Student: Which surface of this perlucin-like protein from Pectinidae does the nanobody cover?
Target: MADLRLFVPLFLWTILLGRCLSGCPDGSVVHSTSCYLFFNMRTSWSEAEFYCRLLNTNLLSIETVEEQTFIGNHLTREGSATFSADGLFWTGGTTLMTGGRWMWEAASYPLGYTAWSPGEPDTHSDQKRCLAMVFSKGFQWISSVCDHKHHFVCEASAFANIGGQSGGIVIG
Starting nanobody: DVQLQESGGGLVQAGGSLRLSCAASGSISSFFVVGWWRQAPGKEREFVARIKNGVSTLLADSVKGRFTISIDSAENTLALQMNRLKPEDTAVYYCFAYSLTNYWGQGTQVTVSS

Tutor: Mostly loops, with some strand and helix: target residues T33 and S34, a stretch from R53 to E63, another from A106 to G112, and E155 to S157. Numbering is sequential along each chain, without an antibody scheme. All structures and binding outcomes here come from computation, not measurement.

Student: Would you keep the binder variant with V33P and L100F, or drop it?

Tutor: Drop it; predicted binding suffers badly. V33 in CDR1 rests against target A107, while L100 in CDR3 touches target N56 and makes a backbone hydrogen bond to target R53. The variant has no reliable pose. Proline may distort the loop, but either change could be responsible.

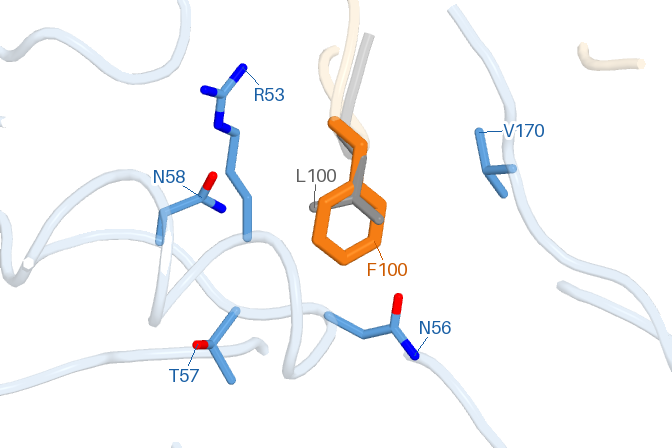
L100F near target R53, N56, T57 and N58, with the old side chain gray, the new one orange and target residues blue. Here and below, any dashes link polar atoms that lie close in one sampled model; some don't hold up in repeat predictions, and the text doesn't count them.

Student: Is the variant with G54V and L100G predicted to bind more strongly?

Tutor: No, far more weakly than the start. Valine in CDR2 only grazes target F159, glycine at 100 loses both of leucine's contacts, and binder N53 loses a hydrogen bond to target T33. Leucine may help steady CDR3 against the target.

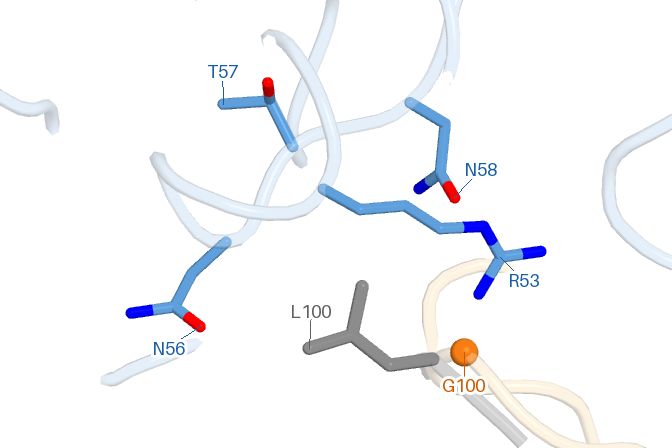
L100G beside target R53, N56, T57 and N58.

Student: What happens to affinity with F32H?

Tutor: Predicted affinity falls. F32 in CDR1 lies across target E155, A156 and S157, whereas histidine just brushes S157. The smaller, more polar ring seems to cover this strand poorly.

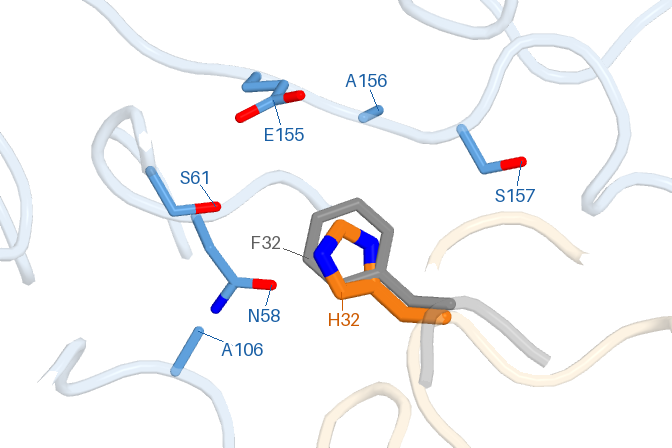
F32H with target E155, A156 and S157.

Student: Do S56R and L100Y weaken the interaction?

Tutor: Yes, in the model. S56 in CDR2 hardly reaches target E63, and arginine forms a salt bridge with target E67. Tyrosine at 100 meets target N56 and T57, hydrogen-bonding to the N56 backbone, but the bond to R53 disappears. Binder W37 and F96 also gain packing, so added contacts alone don't explain the result.

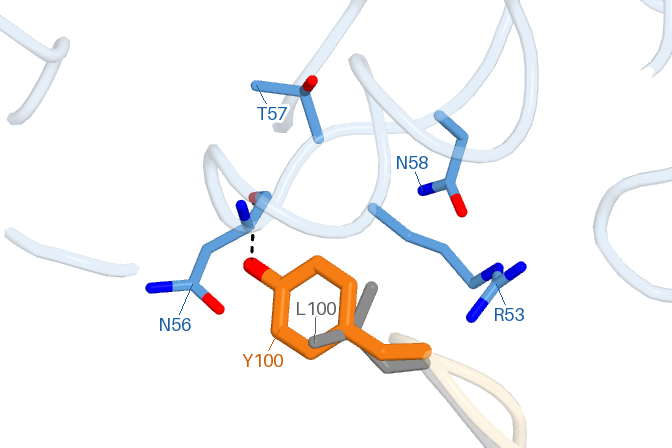
L100Y among target R53, N56, T57 and N58.

Student: What's the verdict on G54R with S99N?

Tutor: Favourable: predicted binding improves, making this the best design so far, with both changes carried forward. Glycine had no lasting contact, but arginine lies against target F159, an aromatic partner that suits its long, positive side chain. In CDR3, N99 gives up serine's faint touch on target N58, and binder N53 loses a hydrogen bond to target T33. Arginine plausibly helps, though its effect isn't isolated.

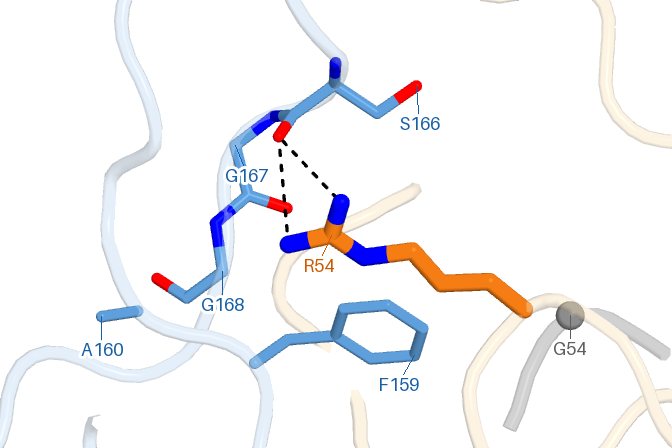
G54R near target F159 and A160.

Student: Would you keep Y98W or drop it?

Tutor: Drop it; computed binding is far below the best design so far. Tryptophan preserves this CDR3 tyrosine's packing against target N58, A106 and A107, but loses the hydrogen bond to N58. Binder N53 regains contact with target T33 without rescuing it. Tyrosine's hydroxyl probably matters.

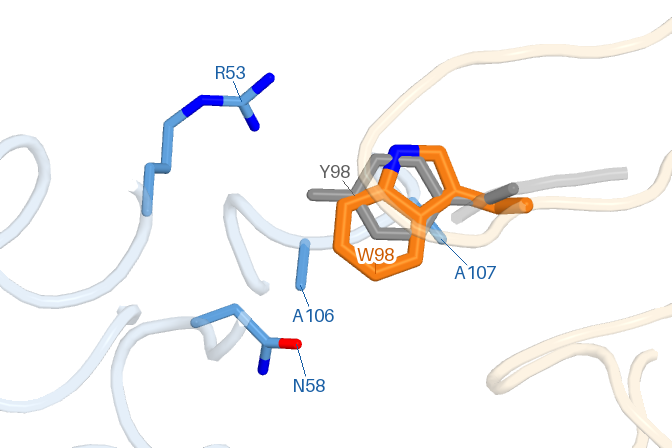
Y98W with target N58, A106 and A107.

Student: Is the variant with N53T and N102I predicted to bind more strongly?

Tutor: No, much more weakly, with no dependable pose. N53 in CDR2 hydrogen-bonds to target S34 and S157, while N102 in CDR3 only skims target A107. Threonine may lack the reach of asparagine's amide, though isoleucine could contribute too.

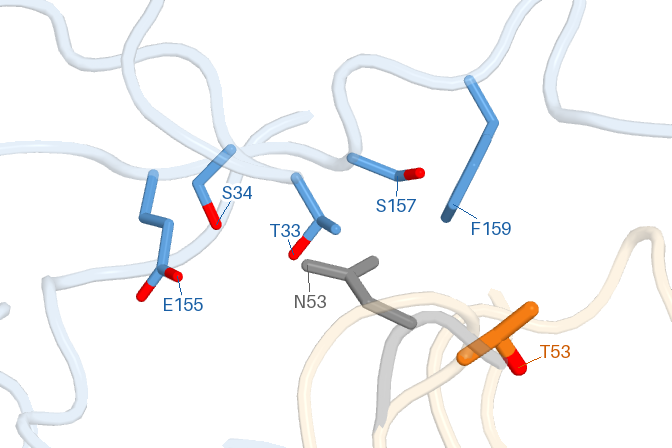
N53T, laid onto the earlier design's pose, near target T33, S34 and S157.

Student: What happens to affinity with Y98P?

Tutor: Predicted affinity plunges, and the model finds no convincing pose. Proline offers neither the hydroxyl for target N58 nor the aromatic ring for A106 and A107, and it constrains the backbone.

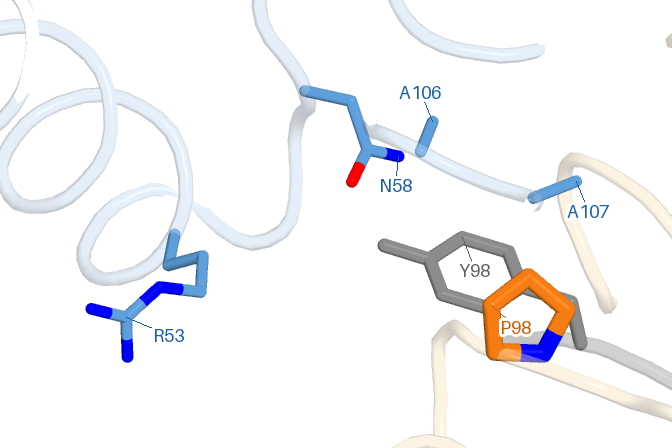
Y98P beside target N58, A106 and A107.

Student: Do S30G and S56G weaken the interaction?

Tutor: Yes, greatly, in the prediction, leaving the pose uncertain. S30 in CDR1 has no stable contact and S56 scarcely meets target E63, so contacts explain little. The glycines may make the loops too flexible.

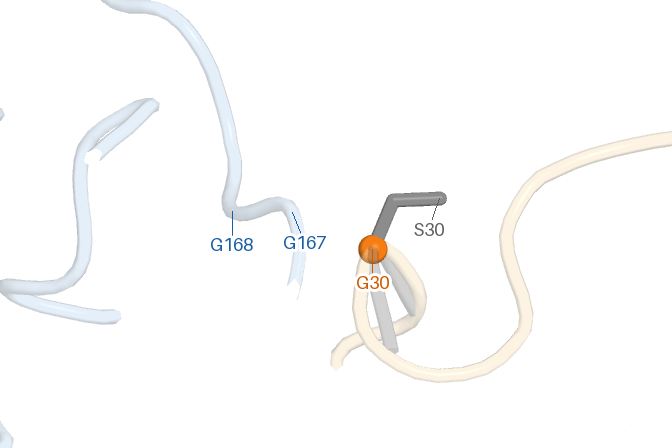
S30G, laid onto the earlier design's pose, near target G167 and G168.

Student: What's the verdict on F32E with R54E?

Tutor: Unfavourable, with much weaker predicted binding. Position 32 goes from covering target N58, E155, A156 and S157 to touching only S157, and position 54 leaves F159. Binder K52 loses its hydrogen bonds to target S61, although binder N53 recovers target T33. Negative charges probably suit a surface bearing E63 and E155 poorly.

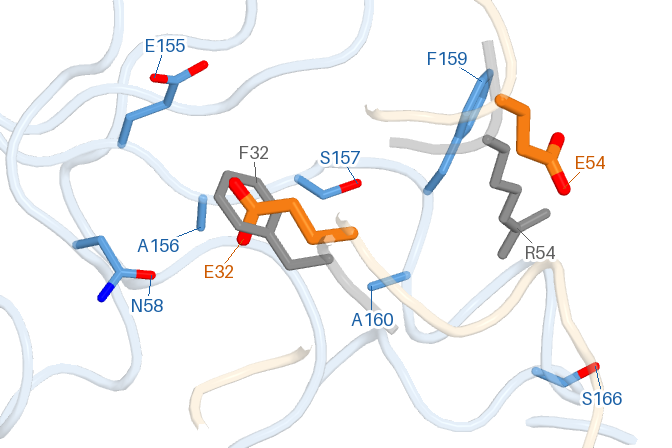
F32E and R54E near target N58, E155, S157 and F159.

Student: Would you keep N53G with R54L, or drop it?

Tutor: Drop it; modelled binding suffers heavily. Leucine still meets target F159, but glycine trades asparagine's bonds to target S34 and S157 for a backbone bond to T33. The pose moves, and binder K52 gains a salt bridge with target E67. Losing the amide may be costly, as may losing arginine's charge.

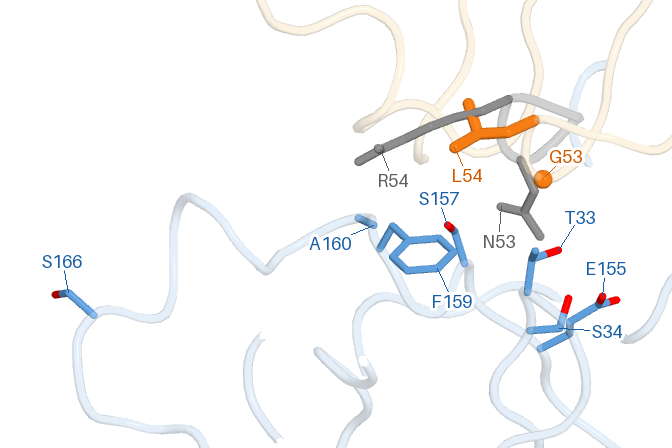
N53G and R54L with target T33, S34, S157 and F159.

Student: Is the variant with R50Y and N53S predicted to bind more strongly?

Tutor: No, far more weakly, and without a trustworthy pose. R50 in CDR2 forms a salt bridge with target E63 and leans on Y109; tyrosine cannot supply that charge. Serine is also shorter than the asparagine reaching target S34 and S157. Either loss could matter.

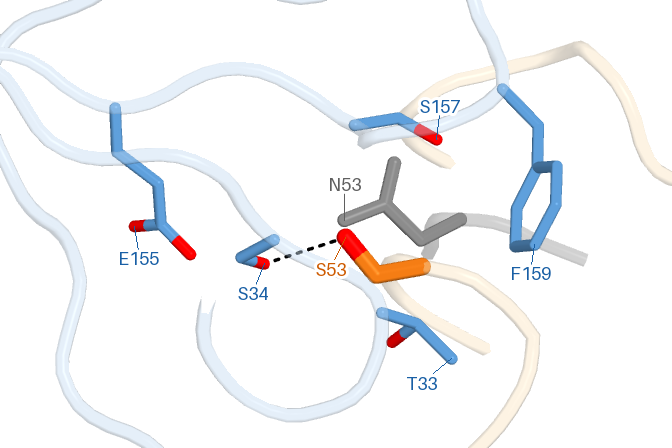
N53S near target T33, S34 and S157.

Student: What happens to affinity with S29L and S30Q?

Tutor: Predicted affinity rises, so both join the best design so far. Neither CDR1 position holds a steady target contact before or after. Binder N53 regains a hydrogen bond to target T33, while F32 comes off target N58. The benefit may be indirect, through loop shape; the contacts don't settle it.

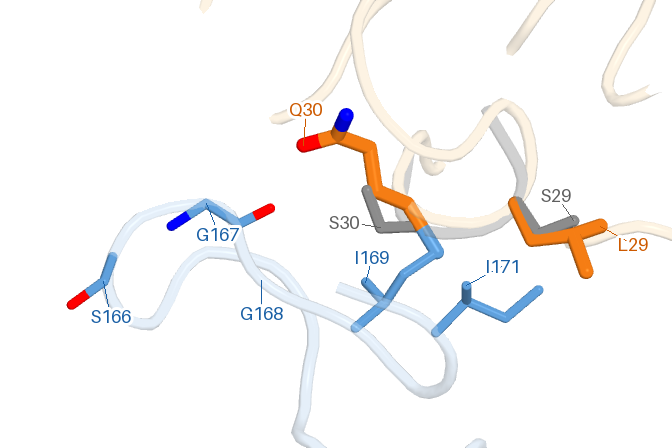
S29L and S30Q near target S166 through I169 and I171.

Student: Does F32Y weaken the interaction?

Tutor: No, it is predicted to tighten, and Y32 enters the best design so far. Phenylalanine touches target E155 and S157; tyrosine keeps only S157. The pose shifts, and binder V33 loses contact with target Y109. These losses don't explain the gain, but unlike histidine or glutamate, tyrosine retains a six-membered aromatic ring, which may suit this site.

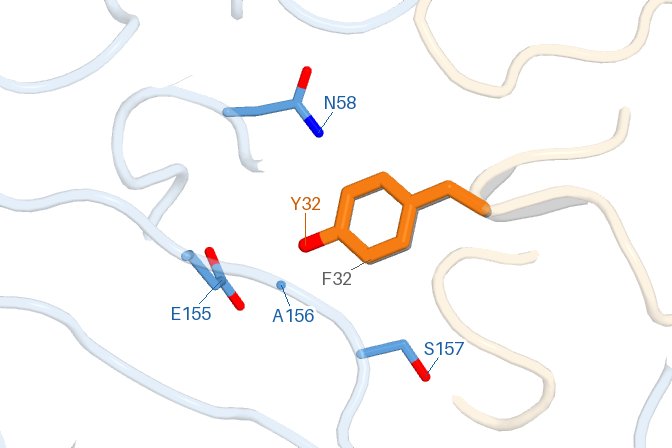
F32Y with target N58, E155, A156 and S157.

Student: What's the verdict on T57V with L100G?

Tutor: Unfavourable, with weaker predicted binding. Binder position 57 in CDR2 stays clear of the target either way. Glycine at 100 loses the packing against target R53 and N56 and the backbone bond to R53, which is the likelier cause.

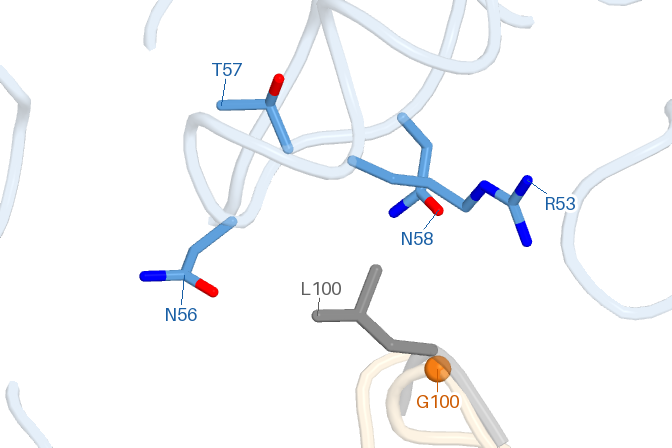
L100G near target R53 and N56.

Student: Which design is best overall?

Tutor: The one carrying S29L, S30Q, F32Y, G54R and S99N. It is predicted to bind far better than the start, with a confidently modelled interface.
Final nanobody: DVQLQESGGGLVQAGGSLRLSCAASGSILQFYVVGWWRQAPGKEREFVARIKNRVSTLLADSVKGRFTISIDSAENTLALQMNRLKPEDTAVYYCFAYNLTNYWGQGTQVTVSS

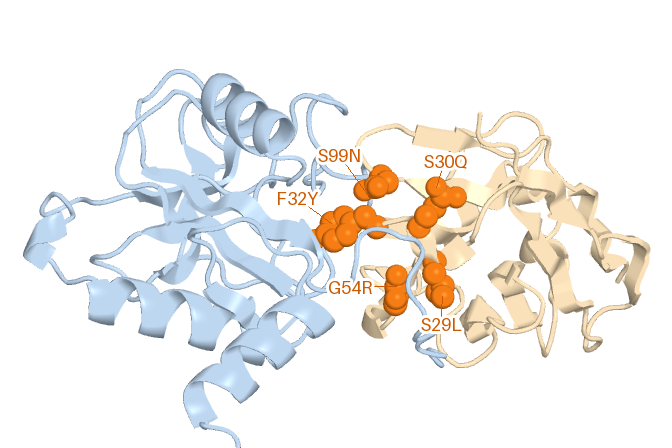
The final complex, with the target pale blue, the binder pale orange and side chains that differ from the start as orange spheres.

Student: So what does this target want from a binder?

Tutor: The predictions favor positive side chains facing its acidic residues: binder R50 pairs with target E63, and K52 with E63 and E155. They favor asparagine at binder 53, hydrogen-bonding to target T33 and S157, and arginine at 54 against F159. Tyrosine suits binder 32, over target S157, and 98, where it bonds to target N58 and covers A106 and A107. Leucine suits 100, against target R53 and N56. Binder V33, F47, L58 and F96 supply hydrophobic packing along the target loop from A107 to G112.

The clearest things to avoid are histidine at 32 and tryptophan or proline at 98. On evidence from paired changes only, the predictions also disfavor glutamates at 32 and 54, replacing N53 or L100, and adding glycines to the binding loops.